Biochemist: Which surface of the target does this binder cover?

Structural biologist: The target is a PilZ domain-containing protein from Cyanophyceae. The binder covers a helical stretch, the loop that follows it, and neighbouring strands and loops. All the structures and outcomes here are computed predictions, untested by experiment.

Biochemist: The target sequence is MYQDQHPEGKRARTRHLVPVGVSVSLTLPTKKSVFVNLRDVSVQGACILRQGNLDVQEDDTVFFEAHNYDAGSKVTLRSKVCWVRNTGFNTYVGLSFVNASLSQDALTRLVA

The starting minibinder, 93 residues long, is MSALEVMEKFLSGELDFNSAWKLVTEGFSPEEAVEAFRYLVDNKVSEMSPDAKNKLMLFMRFYLARLKENGKFKEAKRLLPVMKKFQRILRAQ

The two are predicted to dock like this:
Amino acid sequence: MYQDQHPEGKRARTRHLVPVGVSVSLTLPTKKSVFVNLRDVSVQGACILRQGNLDVQEDDTVFFEAHNYDAGSKVTLRSKVCWVRNTGFNTYVGLSFVNASLSQDALTRLVA
Amino acid sequence: MSALEVMEKFLSGELDFNSAWKLVTEGFSPEEAVEAFRYLVDNKVSEMSPDAKNKLMLFMRFYLARLKENGKFKEAKRLLPVMKKFQRILRAQ
């Protein structure tokens, strides 16, 4: 994991580019599903954020699920937690998709 | 103080995110909060700095996720068009 360990604020000014109609949830190791915000996504992984604490740690396996209801697309990917950053109010999590990646077509439909 | 006044103070930097969040989520109904967001998006975007625009979008994204997590799906459906309108305005700039 070479660049994904640094949850820098470099993307803060672009976070409104993710379509607001994309709904994202994570299924945690506890089997609880929580809604999260998608900060960015690529064919290999994603960065999400959520208000409050999120009970995950590095190397946990979670399931990333994203629906773009306007585009009619849905993806579900097993993911590994690469890093976690808690700012006291918000939790940021970097994910790497495991055993599969998004095709470029699927990525395009998700963020359309 | 109204939800709109809280949001205006947040956007100006007078309130930080955590303070505005607590005041809005604890002090006002989802309907009141969504109406404040709608007012800002409908009437005030041309006056917002780039930082204020980013603050408002982030606040609404967290608020939408909270509505869904609390089972407030009708309110989430009312908020979503406000957020979509705002995103269209931002993309046109």

Each candidate mutates one binder position in the working design, the best so far. Does W to V at position 21 weaken the interaction?

Structural biologist: Yes, it is predicted to weaken it greatly. W21, in binder helix 2, rests against target Q51 and F89. Valine is probably too short to replace that broad ring, though the candidate has no reliable bound arrangement to inspect. W21 stays.

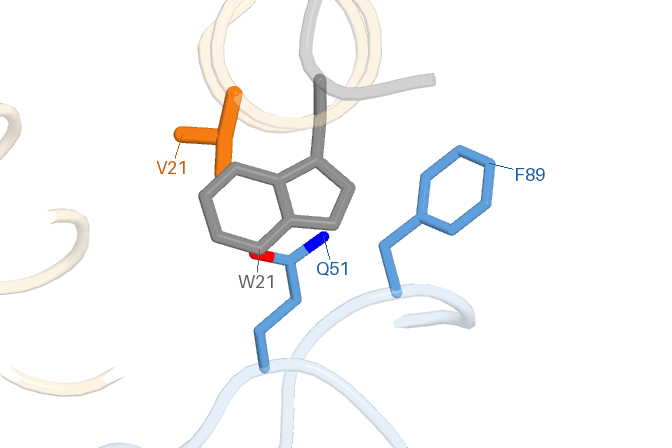
W to V at position 21, with the old side chain gray, the new one orange, and target Q51 and F89 blue. Each close-up shows one of several predicted models, with close polar atoms joined by dashes; the discussion ignores those that don't recur across predictions.

Biochemist: Does M to Y at position 57 bring stronger binding than the working design has?

Structural biologist: No, predicted binding weakens. M57, in helix 4, lies against target H16 and V20. With tyrosine, the binder's placement becomes uncertain. A rigid ring may fit poorly where flexible methionine can adapt, and M57 is kept.

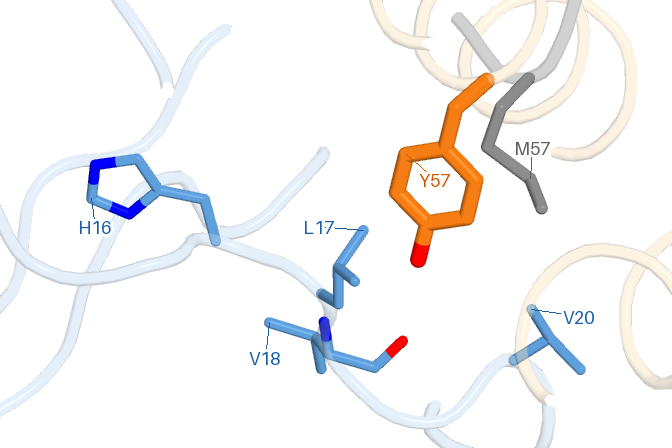
M to Y at position 57, with target H16, L17, V18 and V20.

Biochemist: What does R to D at position 91 do to complex formation?

Structural biologist: Complex formation is predicted to be strongly disfavoured, so the mutation is dropped. R91, in helix 5, hydrogen-bonds to the backbone of target L17. Aspartate gives no trustworthy complex, but a short, charged side chain plausibly suits the surroundings of that leucine badly.

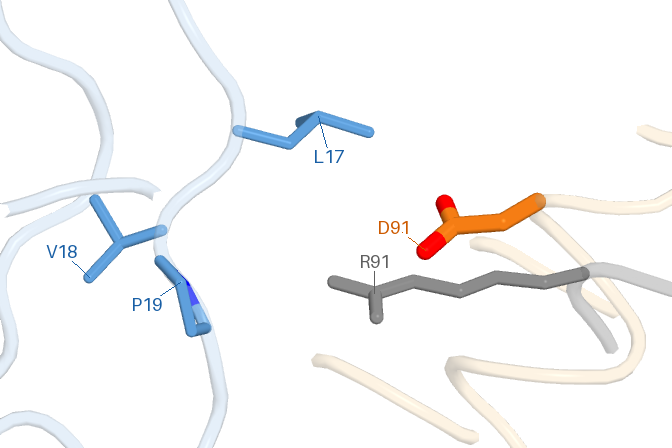
R to D at position 91, with target L17, V18 and P19.

Biochemist: With F to W at position 17, is binding tightened or loosened?

Structural biologist: Loosened, going by the prediction. Binder F17, in helix 2, sits against target F89. The larger tryptophan may crowd that spot, although this candidate cannot be placed with confidence. The working design is unchanged.

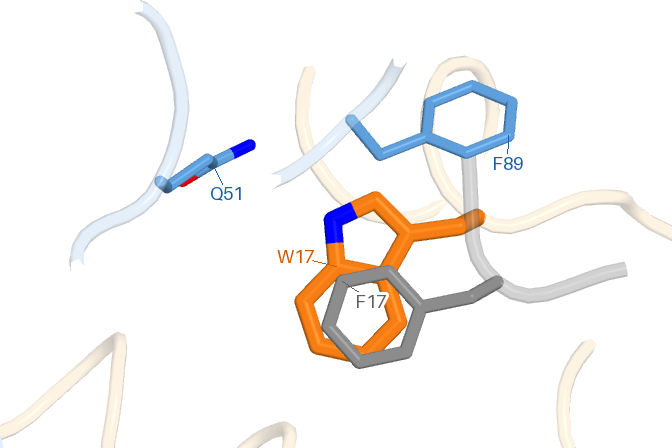
F to W at position 17, with target Q51 and F89.

Biochemist: Does R to L at position 91 compromise binding?

Structural biologist: No, it's a predicted improvement, and L91 enters the working design. Arginine's hydrogen bond to the backbone of target L17 gives way to packing against that residue. Together with the aspartate result, this suggests that a nonpolar side chain suits the spot better than a charged one.

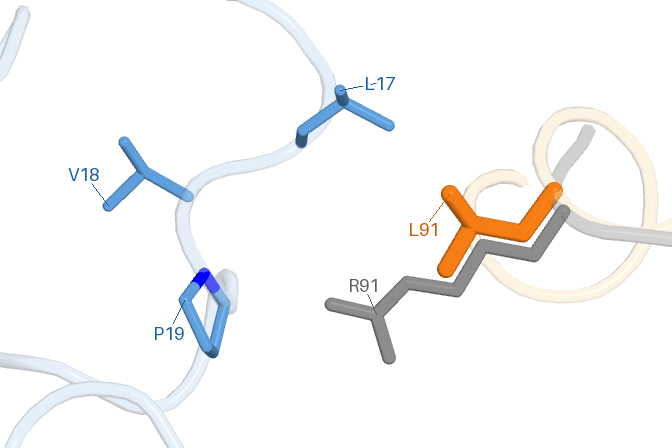
R to L at position 91, with target L17, V18 and P19.

Biochemist: Is E to D at position 69 likely to make the binder stickier?

Structural biologist: Yes, it is expected to be far stickier, and D69 is carried forward. In helix 4, both acids form a salt bridge with target R50 and a hydrogen bond to the backbone of target F35, but packing shifts from target V34 to F35. Binder F73 also gains contact with F35, and binder R61 with target V20. Being one carbon shorter, aspartate may draw the surfaces closer while keeping the polar links.

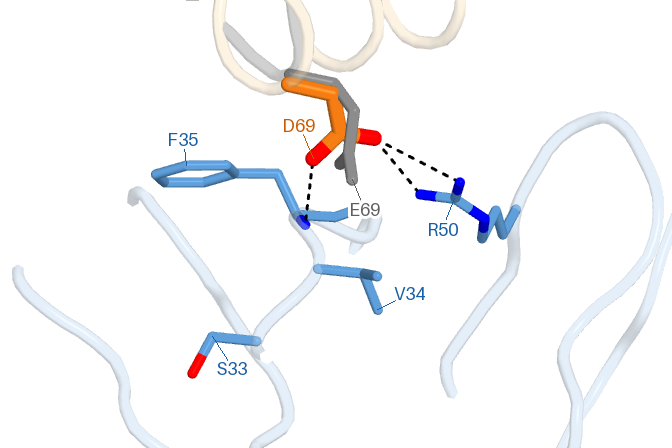
E to D at position 69, with target S33, V34, F35 and R50.

Biochemist: Does K to L at position 84 weaken the interaction?

Structural biologist: Yes, the modelled interaction is much weaker. K84, in helix 5, lies against target V20 and forms a salt bridge with target D70. Leucine keeps only the packing. Binder W21 also loses a hydrogen bond to target Q51, and binder R61 its contact with V20. Lysine's charged tip seems to matter beyond its greasy stem, and K84 stays.

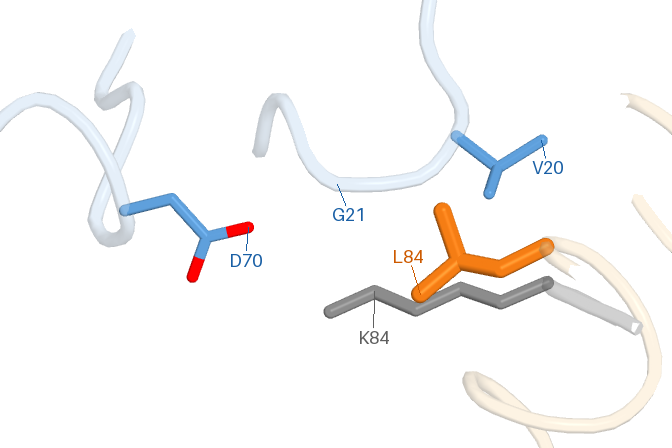
K to L at position 84, with target V20, G21 and D70.

Biochemist: Does M to R at position 83 bring about stronger binding?

Structural biologist: No, computed binding falls sharply, so M83 remains. This helix 5 methionine also nestles against target V20. No dependable arrangement emerges with arginine, perhaps because burying a charge against valine is costly.

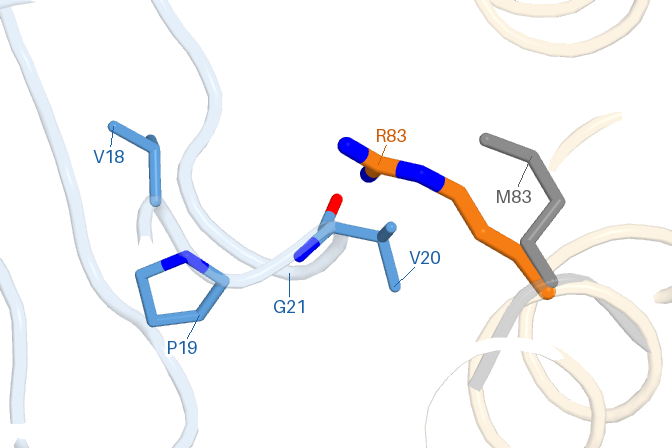
M to R at position 83, laid onto the earlier design's pose, with target V18, P19, V20 and G21.

Biochemist: How does N to D at position 54 affect complex formation?

Structural biologist: It is predicted to leave it about the same. N54, in helix 4, hydrogen-bonds to target H16, whereas aspartate leans on target R15 and forms a salt bridge with it. One polar contact apparently substitutes for another, and N54 is kept.

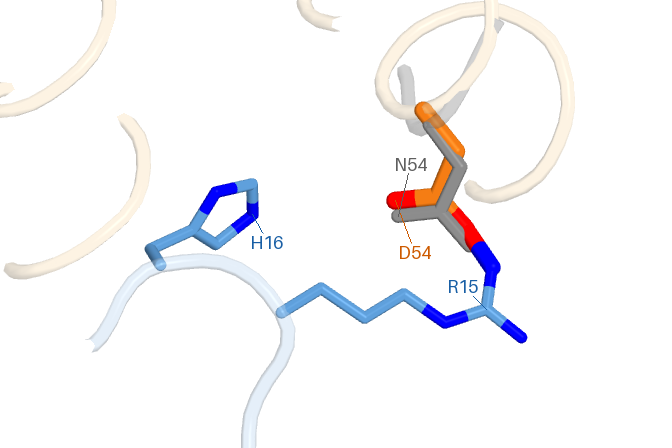
N to D at position 54, with target R15 and H16.

Biochemist: With L to I at position 64, is binding tightened or loosened?

Structural biologist: Seemingly neither, as modelled. L64, in helix 4, only grazes target V20, and isoleucine makes no consistent contact. There is probably little here for a change in branching to disturb. L64 stays.

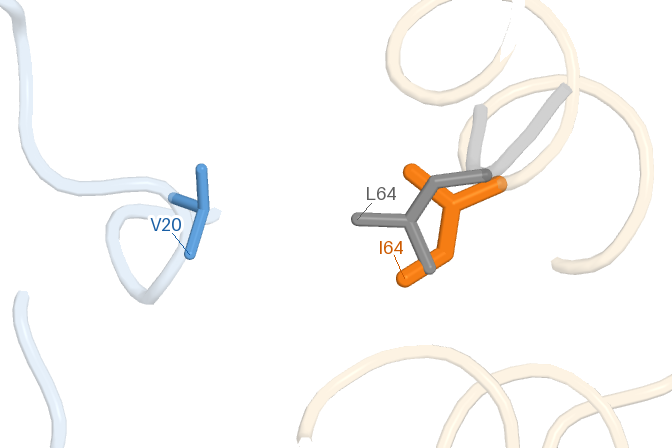
L to I at position 64, with target V20.

Biochemist: Does A to N at position 65 compromise binding?

Structural biologist: No, it is predicted to roughly match the working design, which keeps A65. This helix 4 alanine touches target F35. Asparagine retains that, adds packing and a backbone hydrogen bond with target V36, and hydrogen-bonds to target N37. However, binder R61 trades packing on target V20 for N37, and binder W21 and F62 both lose target F89. The gains and losses may cancel.

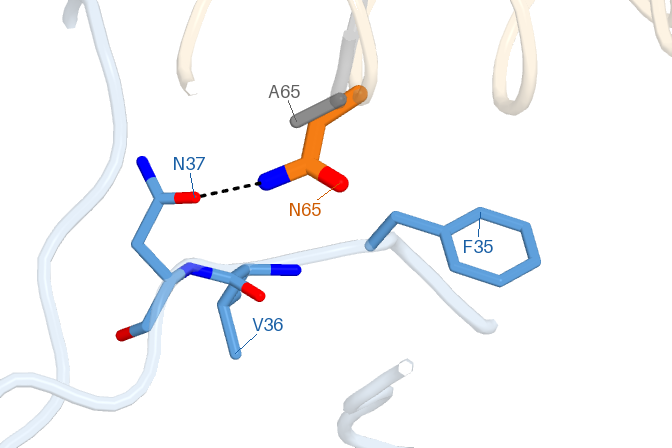
A to N at position 65, with target F35, V36 and N37.

Biochemist: Is F to A at position 17 likely to make the binder stickier?

Structural biologist: Yes, it is predicted to be stickier, and A17 joins the working design. Alanine still touches target F89, and neighbouring binder N18 gains a hydrogen bond to the backbone of target G88. Since tryptophan fares worse than phenylalanine, less bulk may let helix 2 settle against this target loop.

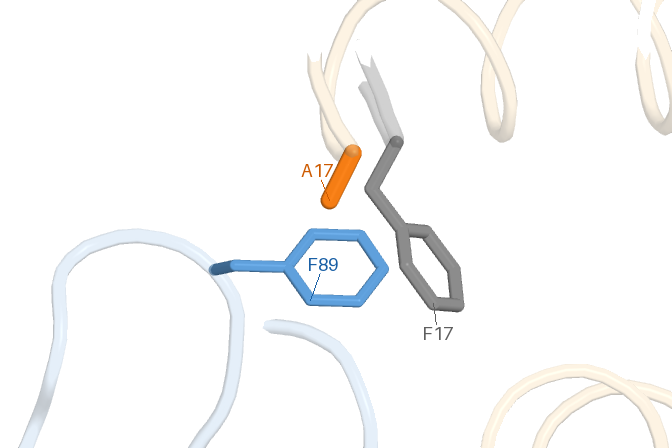
F to A at position 17, with target F89.

Biochemist: Does D to R at position 51 weaken the interaction?

Structural biologist: No, the computed interaction is essentially unaffected. Neither side chain holds a lasting contact with the target from this part of helix 4, which probably explains why reversing the charge is tolerated. D51 remains.

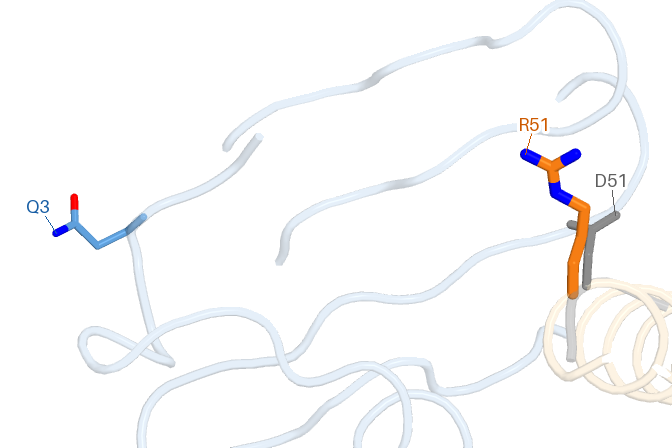
D to R at position 51, with target Q3.

Biochemist: Does D to A at position 69 give stronger binding?

Structural biologist: No, binding is predicted to weaken, so D69 stays. Alanine loses the salt bridge to target R50 and the hydrogen bond to the backbone of target F35, a residue it now only brushes. Binder A65 also loses F35, and binder N18 its bond to target G88. The acidic group appears to matter, so shortness alone is not enough.

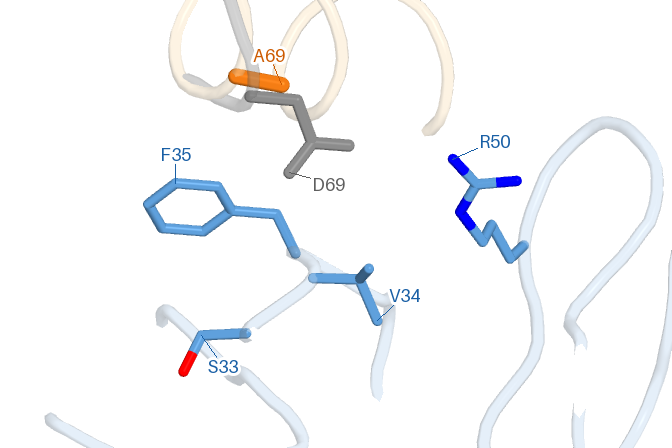
D to A at position 69, with target S33, V34, F35 and R50.

Biochemist: What is the outcome of L to Y at position 91 for complex formation?

Structural biologist: Little change is predicted, and L91 is kept. In the current working design, leucine only skims target H16 and L17. Tyrosine makes fuller contact with both, but extra packing here seems to add little.

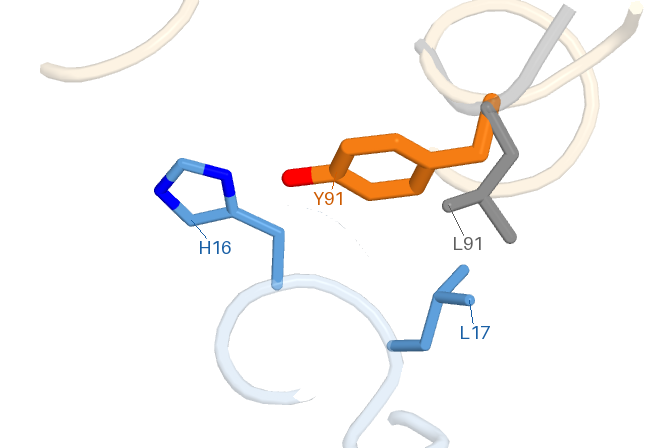
L to Y at position 91, with target H16 and L17.

Biochemist: With L to V at position 91, is binding tightened or loosened?

Structural biologist: Neither, by the look of the prediction, so L91 stays. Valine keeps a faint contact with target L17 and none with target H16. With leucine, tyrosine and valine faring alike, avoiding charge may count for more here than exact shape.

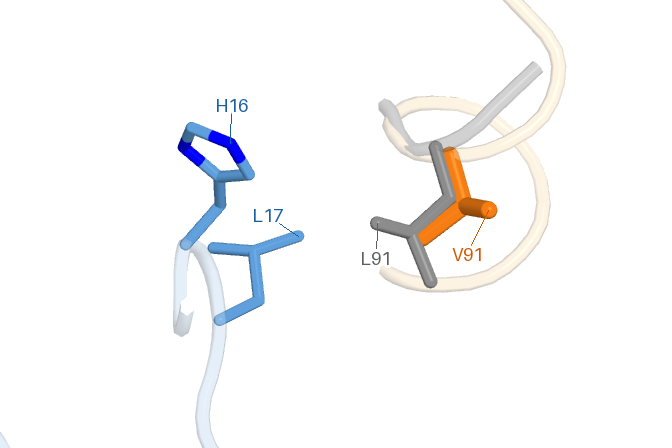
L to V at position 91, with target H16 and L17.

Biochemist: Does K to I at position 68 compromise binding?

Structural biologist: Yes, it is predicted to compromise it severely. K68, in helix 4, lies along target F35 and hydrogen-bonds to target S23. Isoleucine preserves the F35 contact but cannot make that bond, which probably contributes to the loss. K68 is retained.

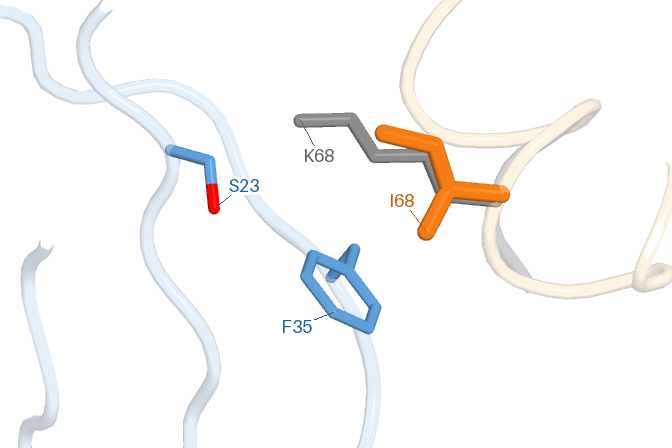
K to I at position 68, with target S23 and F35.

Biochemist: Is F to L at position 62 likely to make the binder stickier?

Structural biologist: No, binding is expected to be about the same, and F62 stays. From helix 4, either side chain reaches target L49, R50, Q51, F89 and N90, although with leucine, binder L90 loses contact with target H16. An aromatic ring seems dispensable as long as a sizeable hydrophobic group covers the patch.

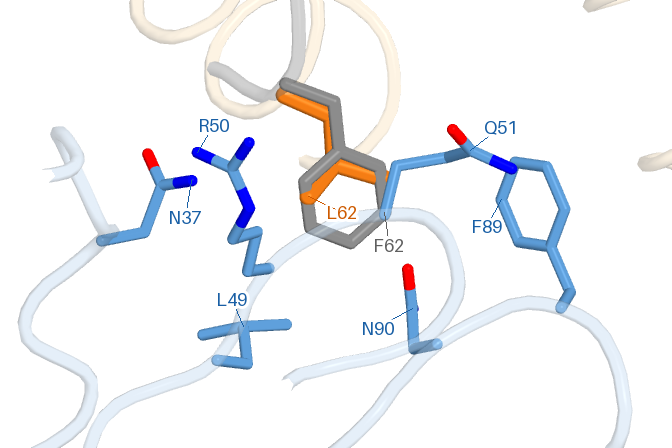
F to L at position 62, with target N37, L49, R50, Q51, F89 and N90.

Biochemist: Which design comes out best overall?

Structural biologist: The one combining R to L at position 91, E to D at position 69 and F to A at position 17. It is predicted to bind far better than the start, with a confidently modelled interface. Its sequence is MSALEVMEKFLSGELDANSAWKLVTEGFSPEEAVEAFRYLVDNKVSEMSPDAKNKLMLFMRFYLARLKDNGKFKEAKRLLPVMKKFQRILLAQ

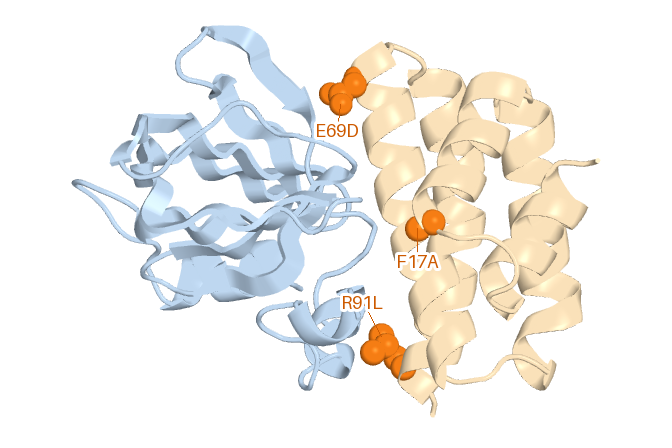
The whole final complex, with the target pale blue, the binder pale orange, and side chains that differ from the start as orange spheres.

Biochemist: So what does this target want from a binder?

Structural biologist: The predictions favour hydrophobic packing held in place by specific polar links. Target V20 is surrounded by binder M57, L80, M83 and K84, while binder R61 and Q87 hydrogen-bond to the nearby target backbone, though no candidate tests L80, R61 or Q87. Around target Q51 and F89, the preferred binder residues are a broad tryptophan at 21, phenylalanine or leucine at 62, and a small side chain at 17.

Three charged binder residues both pack and make polar links: aspartate at 69 with target R50 and the F35 backbone, lysine at 68 with target S23, and lysine at 84 with target D70. Binder position 91 does best uncharged, while 51, 54, 64 and 65 tolerate the mutations tried without benefit. The predictions argue against removing the polar tips at 68, 69 or 84, putting a charge at 83 or 91, shrinking 21, or adding bulk at 17 or 57.